Antibody Recognition of a Bacterial Thioredoxin Surface

The surface covered here belongs to thioredoxin from Candidatus Pelagibacterales, a small protein that reduces disulfide bonds in other proteins. The binder is an antibody variable fragment, with a heavy chain (HC) and a light chain (LC), each numbered sequentially from its first residue. All structures and outcomes below were computed; none was measured in a laboratory.

Target, thioredoxin: MLIDFTDSDFETKVKNEEVSILQFSAAWCAPCKVLKPIMEKLSDEFKDKANFYYADIDEKAINSASAAAVRGVPTVVVYKKGLEVARKVGGLPEQQMRDFLKENL

Starting antibody, HC then LC: VH: QVQLVQSGAEVKKPGASVKVSCRASGYTFIYHLHSWVRQAPGQGLEWMGWISANFDISDYSQKLQGRVTMTTDTSTNTVYMELRTLQSDDTAVYYCARLELLISGMLITYSIDVWGQGTTVTVSS VL: DVVMTQSPLSLPVTLGQPASISCRSSQSLLGSKLRAALNWFQQGPGQSPRRLIYKASNRSSGVPDRFSGSGSGTDFTLKISRVEAEDVGVYYCMQSLQEPYTFGGGTKVEIK

Predicted structure:
Amino acid sequence: MLIDFTDSDFETKVKNEEVSILQFSAAWCAPCKVLKPIMEKLSDEFKDKANFYYADIDEKAINSASAAAVRGVPTVVVYKKGLEVARKVGGLPEQQMRDFLKENL
Amino acid sequence: QVQLVQSGAEVKKPGASVKVSCRASGYTFIYHLHSWVRQAPGQGLEWMGWISANFDISDYSQKLQGRVTMTTDTSTNTVYMELRTLQSDDTAVYYCARLELLISGMLITYSIDVWGQGTTVTVSS
Amino acid sequence: DVVMTQSPLSLPVTLGQPASISCRSSQSLLGSKLRAALNWFQQGPGQSPRRLIYKASNRSSGVPDRFSGSGSGTDFTLKISRVEAEDVGVYYCMQSLQEPYTFGGGTKVEIK
Repeated sequence: MLIDFTDSDFETKVKNEEVSILQFSAAWCAPCKVLKPIMEKLSDEFKDKANFYYADIDEKAINSASAAAVRGVPTVVVYKKGLEVARKVGGLPEQQMRDFLKENL
Repeated sequence: QVQLVQSGAEVKKPGASVKVSCRASGYTFIYHLHSWVRQAPGQGLEWMGWISANFDISDYSQKLQGRVTMTTDTSTNTVYMELRTLQSDDTAVYYCARLELLISGMLITYSIDVWGQGTTVTVSS
Repeated sequence: DVVMTQSPLSLPVTLGQPASISCRSSQSLLGSKLRAALNWFQQGPGQSPRRLIYKASNRSSGVPDRFSGSGSGTDFTLKISRVEAEDVGVYYCMQSLQEPYTFGGGTKVEIK
């Protein structure tokens, strides 16, 4: 399950979690719409390993996108205790996204 | 009131290093990338790179890679730029700058929306 | 690197008259995207730069409406409808679409 992310969640949740996965996205972004159901599925598959978030840059996550130097959507960022360890810009097919997550969990 | 206030002028010898500070106020520091831009006497503007305070990531212009380091101190809302192995052509006014994330149609870009007052660094033997 | 070329380099103007500054990108393939990241700055004598225009045509807060930006593709223009004494200084365009961000060479506006 993707958790709806707000900028305050970074300090209150992401910084304290062993692994957090943020999908920076926007409602107007067609590749983001393709990626979202893939990430919903993977969030269930990896629920014991990471918390998964959906971060809408046009809504409640613009400041976190700015802080992360986001330059395109979708962008998936892997955080460990609030520190970025990896990112992927652009959408991926499900298996490639799974492989990316496995490499960085 | 949004402000970027920089440290004072520096005079250095070739081969030395300089570290310029830039204190931010009036906004949430960690929500913005910051850049440094320099201007040699009588010359135009040269972008040096950017740094993120929240995620400890940075990217420097290729020309300065290896000689420049940018850091932040989130407890004081301060950005630092250190330039090592100074040469006479590093004589310039150094500006810190705040970046603003912009969304235009389906593009995400950044712009400089706030500038510091500048710090003159003079490198002479 | 994207080269931004400004013209003219020096622009003497009469108070109350219009002024026009051109900025052109070296890379035509940036076409439709460059507009989203085209900036104009003014640097008064002895001052730091300030942003006038972003996204090619949007005025920053506090910038008088005598300043306007236009253009698309690789060619952009800054206009001052009626030059005032406080408008003297050097004007720079900048692209922030690709790193490194690059500035034009500047246009010095001065009163005749």

The covered surface was largely nonpolar. A helix from target I62 to A68 ran into a loop from A69 to V73, with W28 and I57 nearby. Charges lay around it: acidic D7, E11, D58 and E84, and basic R71. In the starting model, HC Y31 and L33 (CDR-H1) met the helix and the start of the loop, as did W50, S52 and F55 (CDR-H2). CDR-H3 supplied L101, I103, M106, I108 and Y110, while LC E99 formed a salt bridge with target R71. Each mutant below was built on the running best and compared with it.

1. The first mutant carried two HC replacements, L33V in CDR-H1 and Y110I in CDR-H3. Under this pair, the interface was predicted to become far weaker, and the start remained the running best. L33 had rested against target A69; Y110 had touched A69 too, and its side chain had hydrogen-bonded to the backbone of V70. The mutant had no reliable modelled placement, so its new contacts could not be read. Isoleucine cannot make tyrosine's side-chain hydrogen bond, which may have contributed, but the two replacements were not separated.

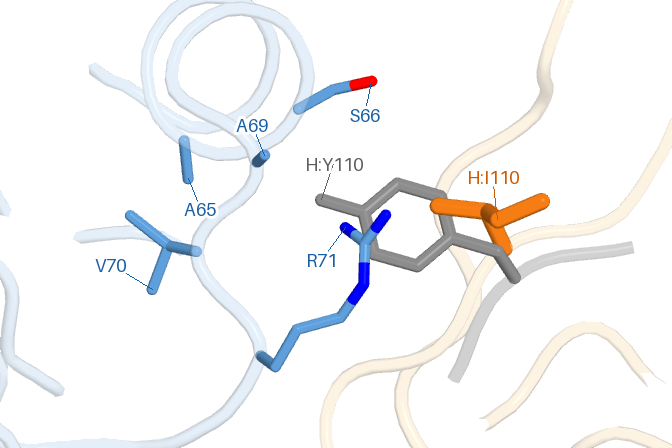
HC Y110I near target A65, S66, A69, V70 and R71, with the old side chain gray, the new one orange and the target's residues blue. Here and below, any dashes link polar atoms that lie close in one sampled model; the text follows the consensus of the predictions, so the two can differ.

2. The next mutant joined N54R in CDR-H2 to M106G in CDR-H3, both in HC. The short version: likely better binding, and the pair was carried forward. N54 had made only slight contact with target F10, K15 and A67. R54 lay against F10 and A67 and formed a salt bridge with E11. M106 had covered W28, which G106 hardly met, and LC E99 lost its packing against R71. Arginine's positive charge plausibly suited acidic E11, though the gain belongs to the pair.

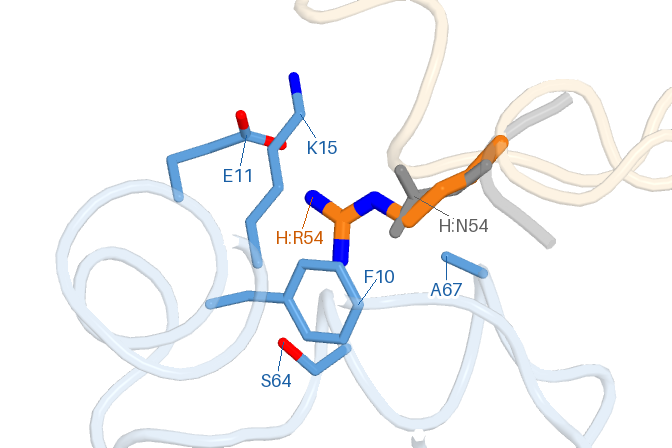
HC N54R with target F10, E11, K15, S64 and A67.

3. Two CDR-H1 replacements followed, HC Y31R and L33E. Binding strength for this mutant was predicted to be far lower than for the running best, which was kept. Y31 had covered target N63 and made a backbone hydrogen bond to S66; L33 had sat against A69. No trustworthy arrangement emerged for the mutant. Placing a charge where L33 had met a small nonpolar alanine was a likely burden, but the share of each replacement stayed unknown.

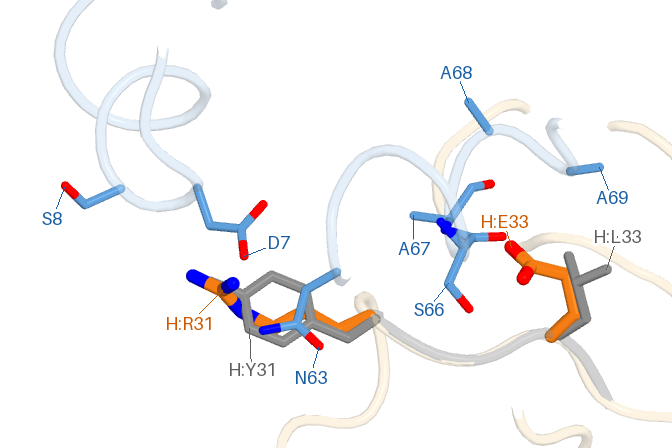
HC Y31R and L33E, laid onto the earlier design's pose, with target D7, S8, N63, S66, A67, A68 and A69.

4. A single replacement came next, HC I103Y in CDR-H3. Under I103Y, the interface was predicted to become far weaker, and the running best stood. I103 had nestled against target W28 and I57. Y103 left both and turned to D58, touching it and hydrogen-bonding with it, while LC E99 regained contact with R71. The likeliest reading is that the new polar contact did not repay the loss of two nonpolar ones. Here the predicted loss belonged to one replacement alone.

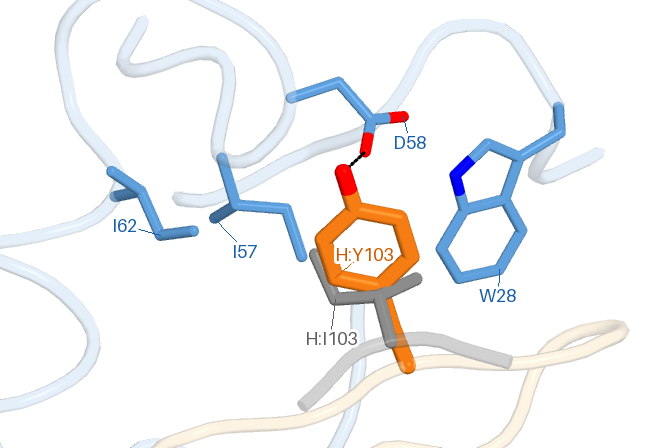
HC I103Y with target W28, I57, D58 and I62.

5. This mutant paired HC I30L in CDR-H1 with S52N in CDR-H2. The short version: likely much worse binding, so neither replacement was kept. N52 preserved the side-chain hydrogen bond to the backbone of target A67 that S52 had made, and residue 30 was marginal before and after. The changes lay nearby: R54 lost its salt bridge with E11, and F55 left F10 and A67 for L83 and E84. The larger asparagine may have disturbed its neighbors, but the contacts did not settle the cause.

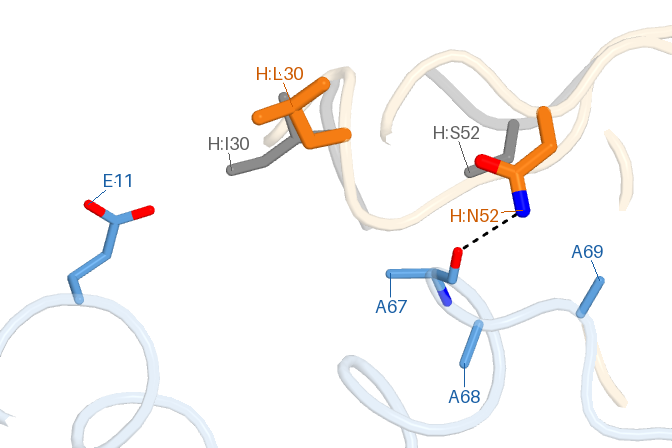
HC S52N and I30L with target E11, A67, A68 and A69.

6. Two CDR-H3 positions changed together, HC G106D and Y110F. Binding strength for this mutant was predicted to be about level with the running best, which was retained. D106 lay against target W28, where G106 had made only light contact. F110 gave up the hydrogen bond to the backbone of V70 but kept A69 and added S66 and R71. The retained aromatic ring may have compensated for the missing hydroxyl, though D106 could have masked an effect.

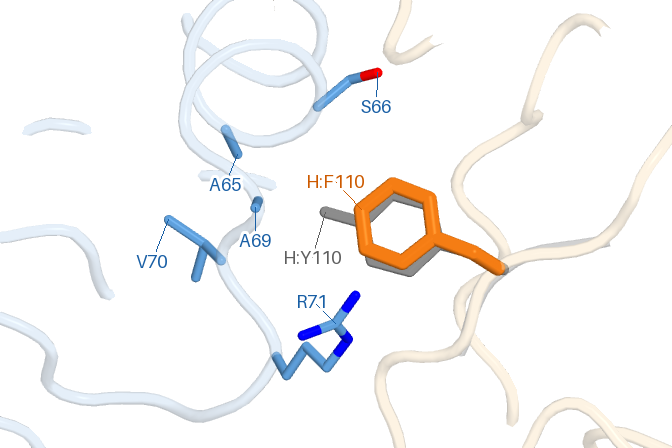
HC Y110F with target A65, S66, A69, V70 and R71.

7. CDR-H1 was altered again, with HC Y31E and L33P. Under this pair, the interface was predicted to become far weaker, and the running best was unchanged. E31 still touched target N63 and kept the backbone hydrogen bond to S66, even adding a backbone one with A67. P33 met S66 instead of A69. Loss of the aromatic ring at 31 may have mattered, but the surviving contacts did not explain so large a drop.

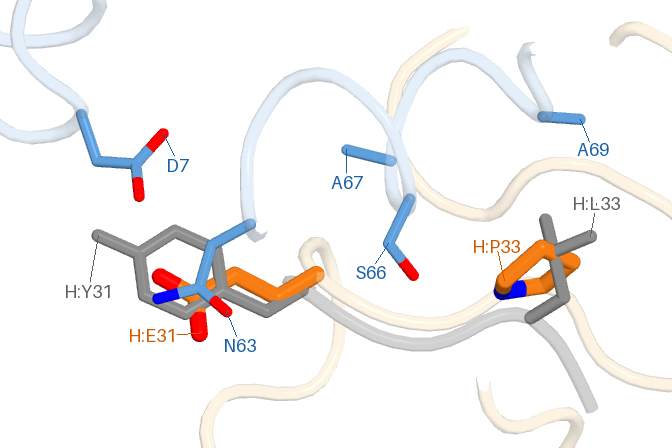
HC Y31E and L33P with target D7, N63, S66, A67 and A69.

8. The following mutant combined HC Y31R in CDR-H1 with Y110K in CDR-H3. The short version: likely much worse binding, and the running best was kept. Before the change, Y31 had met target N63 and S66, and Y110 had met A69 and the backbone of V70. The mutant could not be placed dependably. Both replacements exchanged an aromatic ring for a positive charge, a plausible mismatch with this mostly nonpolar area, but the pair cannot show which did more.

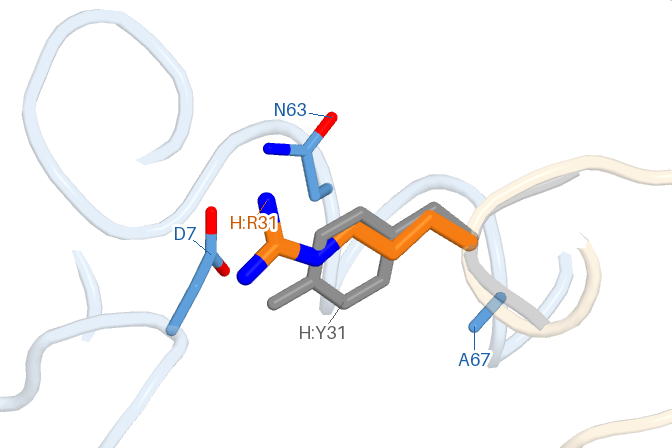
HC Y31R, laid onto the earlier design's pose, with target D7, N63 and A67.

9. Next came HC Y31F in CDR-H1 with L101F in CDR-H3. Binding strength for this mutant was predicted to be about level with the running best, so it was not carried forward. F31 held both of Y31's contacts, with target N63 and, through its backbone, S66. F101 kept I62, A65 and S66 and reached I57. Since phenylalanine differs from tyrosine only by a hydroxyl, that group was probably not essential at 31.

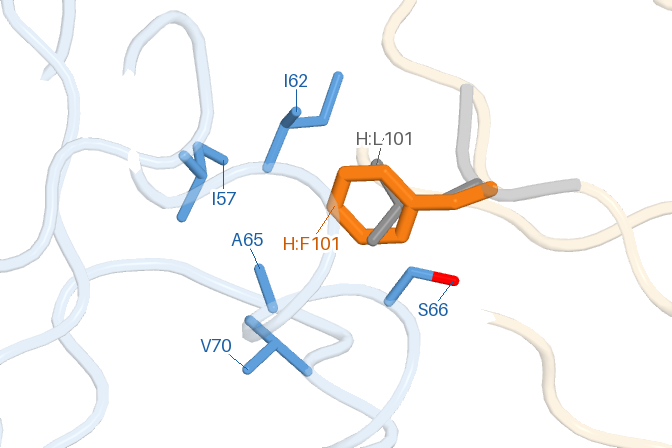
HC L101F with target I57, I62, A65, S66 and V70.

10. Two nonpolar CDR-H3 residues were exchanged for others, HC L101F and I103L. Under this pair, the interface was predicted to become neither stronger nor weaker, and the running best stayed. F101 again added target I57 to L101's contacts. L103 kept I57 but traded W28 for D58. Elsewhere, R54 exchanged its salt bridge with E11 for hydrogen bonds to S64 and the backbone of D7. Preserved nonpolar character probably helped the pair hold level.

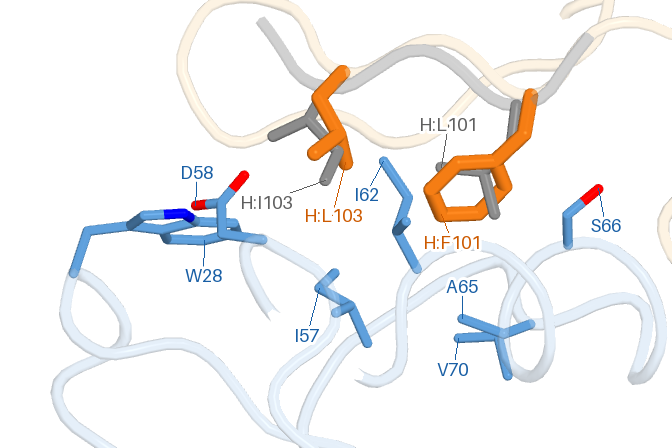
HC L101F and I103L with target W28, I57, D58, I62, A65, S66 and V70.

11. CDR-H3 then received HC L101I and L107V. The short version: likely better binding, and both replacements entered the running best. I101 met the same target residues as L101: I62, A65 and S66. Position 107 had no steady target contact before or after. Nearby, I103 gained I62, and Y110 gained a hydrogen bond to the backbone of A65. A better fit among the nonpolar residues is possible, but the pair leaves the source of the gain open.

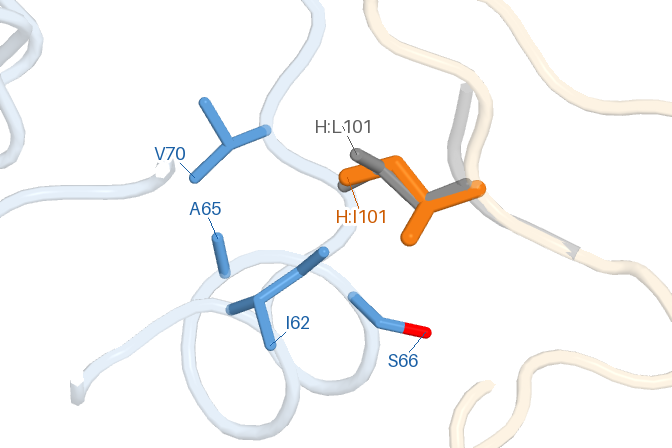
HC L101I with target I62, A65, S66 and V70.

12. One CDR-H2 replacement was made alone, HC F55S. Binding strength for F55S was predicted to be higher than for the running best, and serine was carried forward. F55 had spread over target F10, A67, A68 and Y79; S55 instead hydrogen-bonded to E84. R54 lost its salt bridge with E11, and Y110 its bond to the backbone of A65. A small polar side chain may have suited the charged E84, though the contact changes alone did not make the gain obvious.

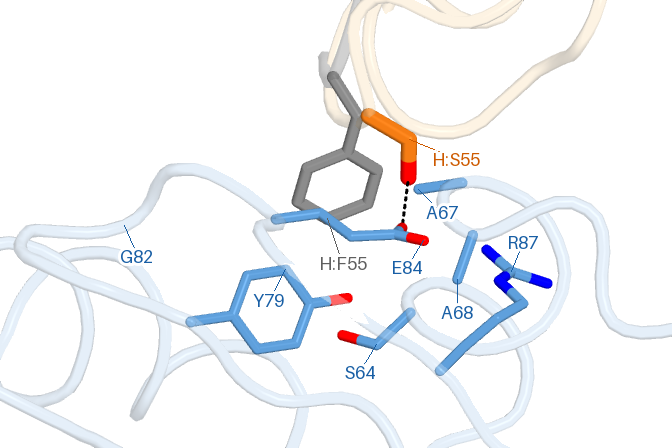
HC F55S with target S64, A67, A68, Y79, G82, E84 and R87.

13. The next mutant brought together HC Y31E in CDR-H1 and I108E in CDR-H3. Under this pair, the interface was predicted to become far weaker, and the running best held. Y31 had met target N63 and S66, while I108 had covered I57, V70, R71, G72 and V73. No dependable model of the mutant was available. Two added negative charges may have fitted poorly on a largely nonpolar surface, but their effects were not separated.

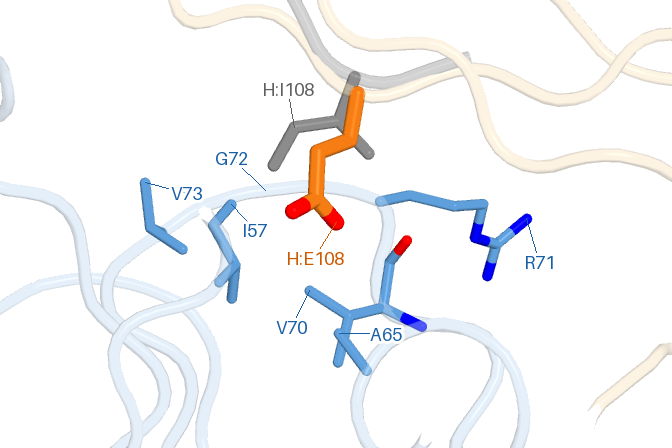
HC I108E, laid onto the earlier design's pose, with target I57, A65, V70, R71, G72 and V73.

14. The same I108E was then paired with HC I101Y, also in CDR-H3. The short version: likely no change, and the running best was kept. Y101 retained target I62, A65 and S66 and added V70, including a hydrogen bond to its backbone. Y110 lost its own contacts with V70. E108 kept only I57 and R71 from I108's set and made a backbone hydrogen bond to R71. Glutamate's negative charge may have been eased by basic R71, though Y101 could also have compensated.

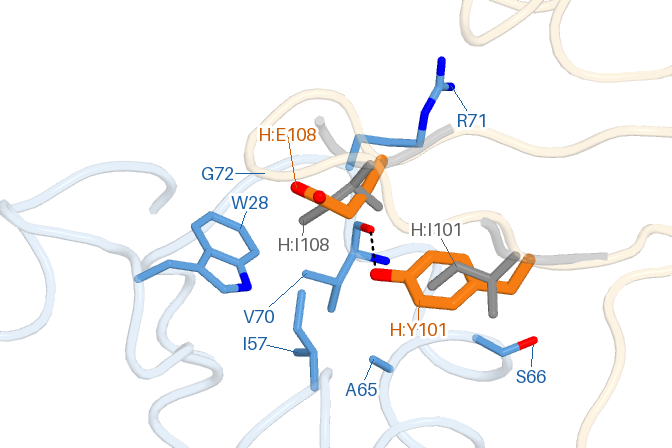
HC I108E and I101Y with target W28, I57, A65, S66, V70, R71 and G72.

The overall best was therefore the mutant from paragraph 12, with HC N54R, F55S, L101I, M106G and L107V together. It was predicted to bind far better than the start.

Final antibody, HC then LC: VH: QVQLVQSGAEVKKPGASVKVSCRASGYTFIYHLHSWVRQAPGQGLEWMGWISARSDISDYSQKLQGRVTMTTDTSTNTVYMELRTLQSDDTAVYYCARLEILISGGVITYSIDVWGQGTTVTVSS VL: DVVMTQSPLSLPVTLGQPASISCRSSQSLLGSKLRAALNWFQQGPGQSPRRLIYKASNRSSGVPDRFSGSGSGTDFTLKISRVEAEDVGVYYCMQSLQEPYTFGGGTKVEIK

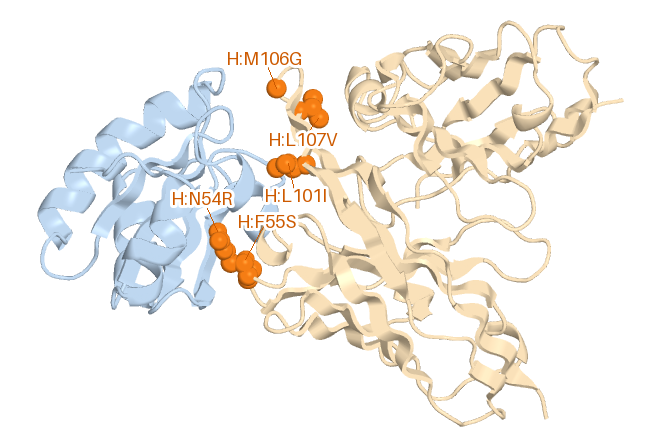
The whole final complex, with the target pale blue, the binder pale orange and the side chains that differ from the start as orange spheres.

For this target, the predictions favor a mostly nonpolar CDR-H3 with selected polar contacts around it. At HC 101, isoleucine, leucine, phenylalanine and tyrosine all appeared workable; isoleucine belonged to an improving pair. HC 103 favored isoleucine, tolerated leucine beside L101F, and is best not made tyrosine. Isoleucine at 108 covered the target's 70–73 loop, while glutamate had mixed results that depended on its partner.

An aromatic residue is favored at HC 31 and 110: phenylalanine held level at both, whereas charged replacements at either, and isoleucine at 110, appeared only in much weaker pairs. Leucine at 33 is the cautious choice, since valine, glutamate and proline all came in losing pairs. So is serine at 52, as asparagine was tried only beside I30L.

Around the edge, arginine at HC 54 is favored near target E11 and S64, though its gain came with M106G. Serine at 55, facing E84, has the clearest support because it was tested alone. LC E99, paired with target R71, was never varied and is reasonably kept.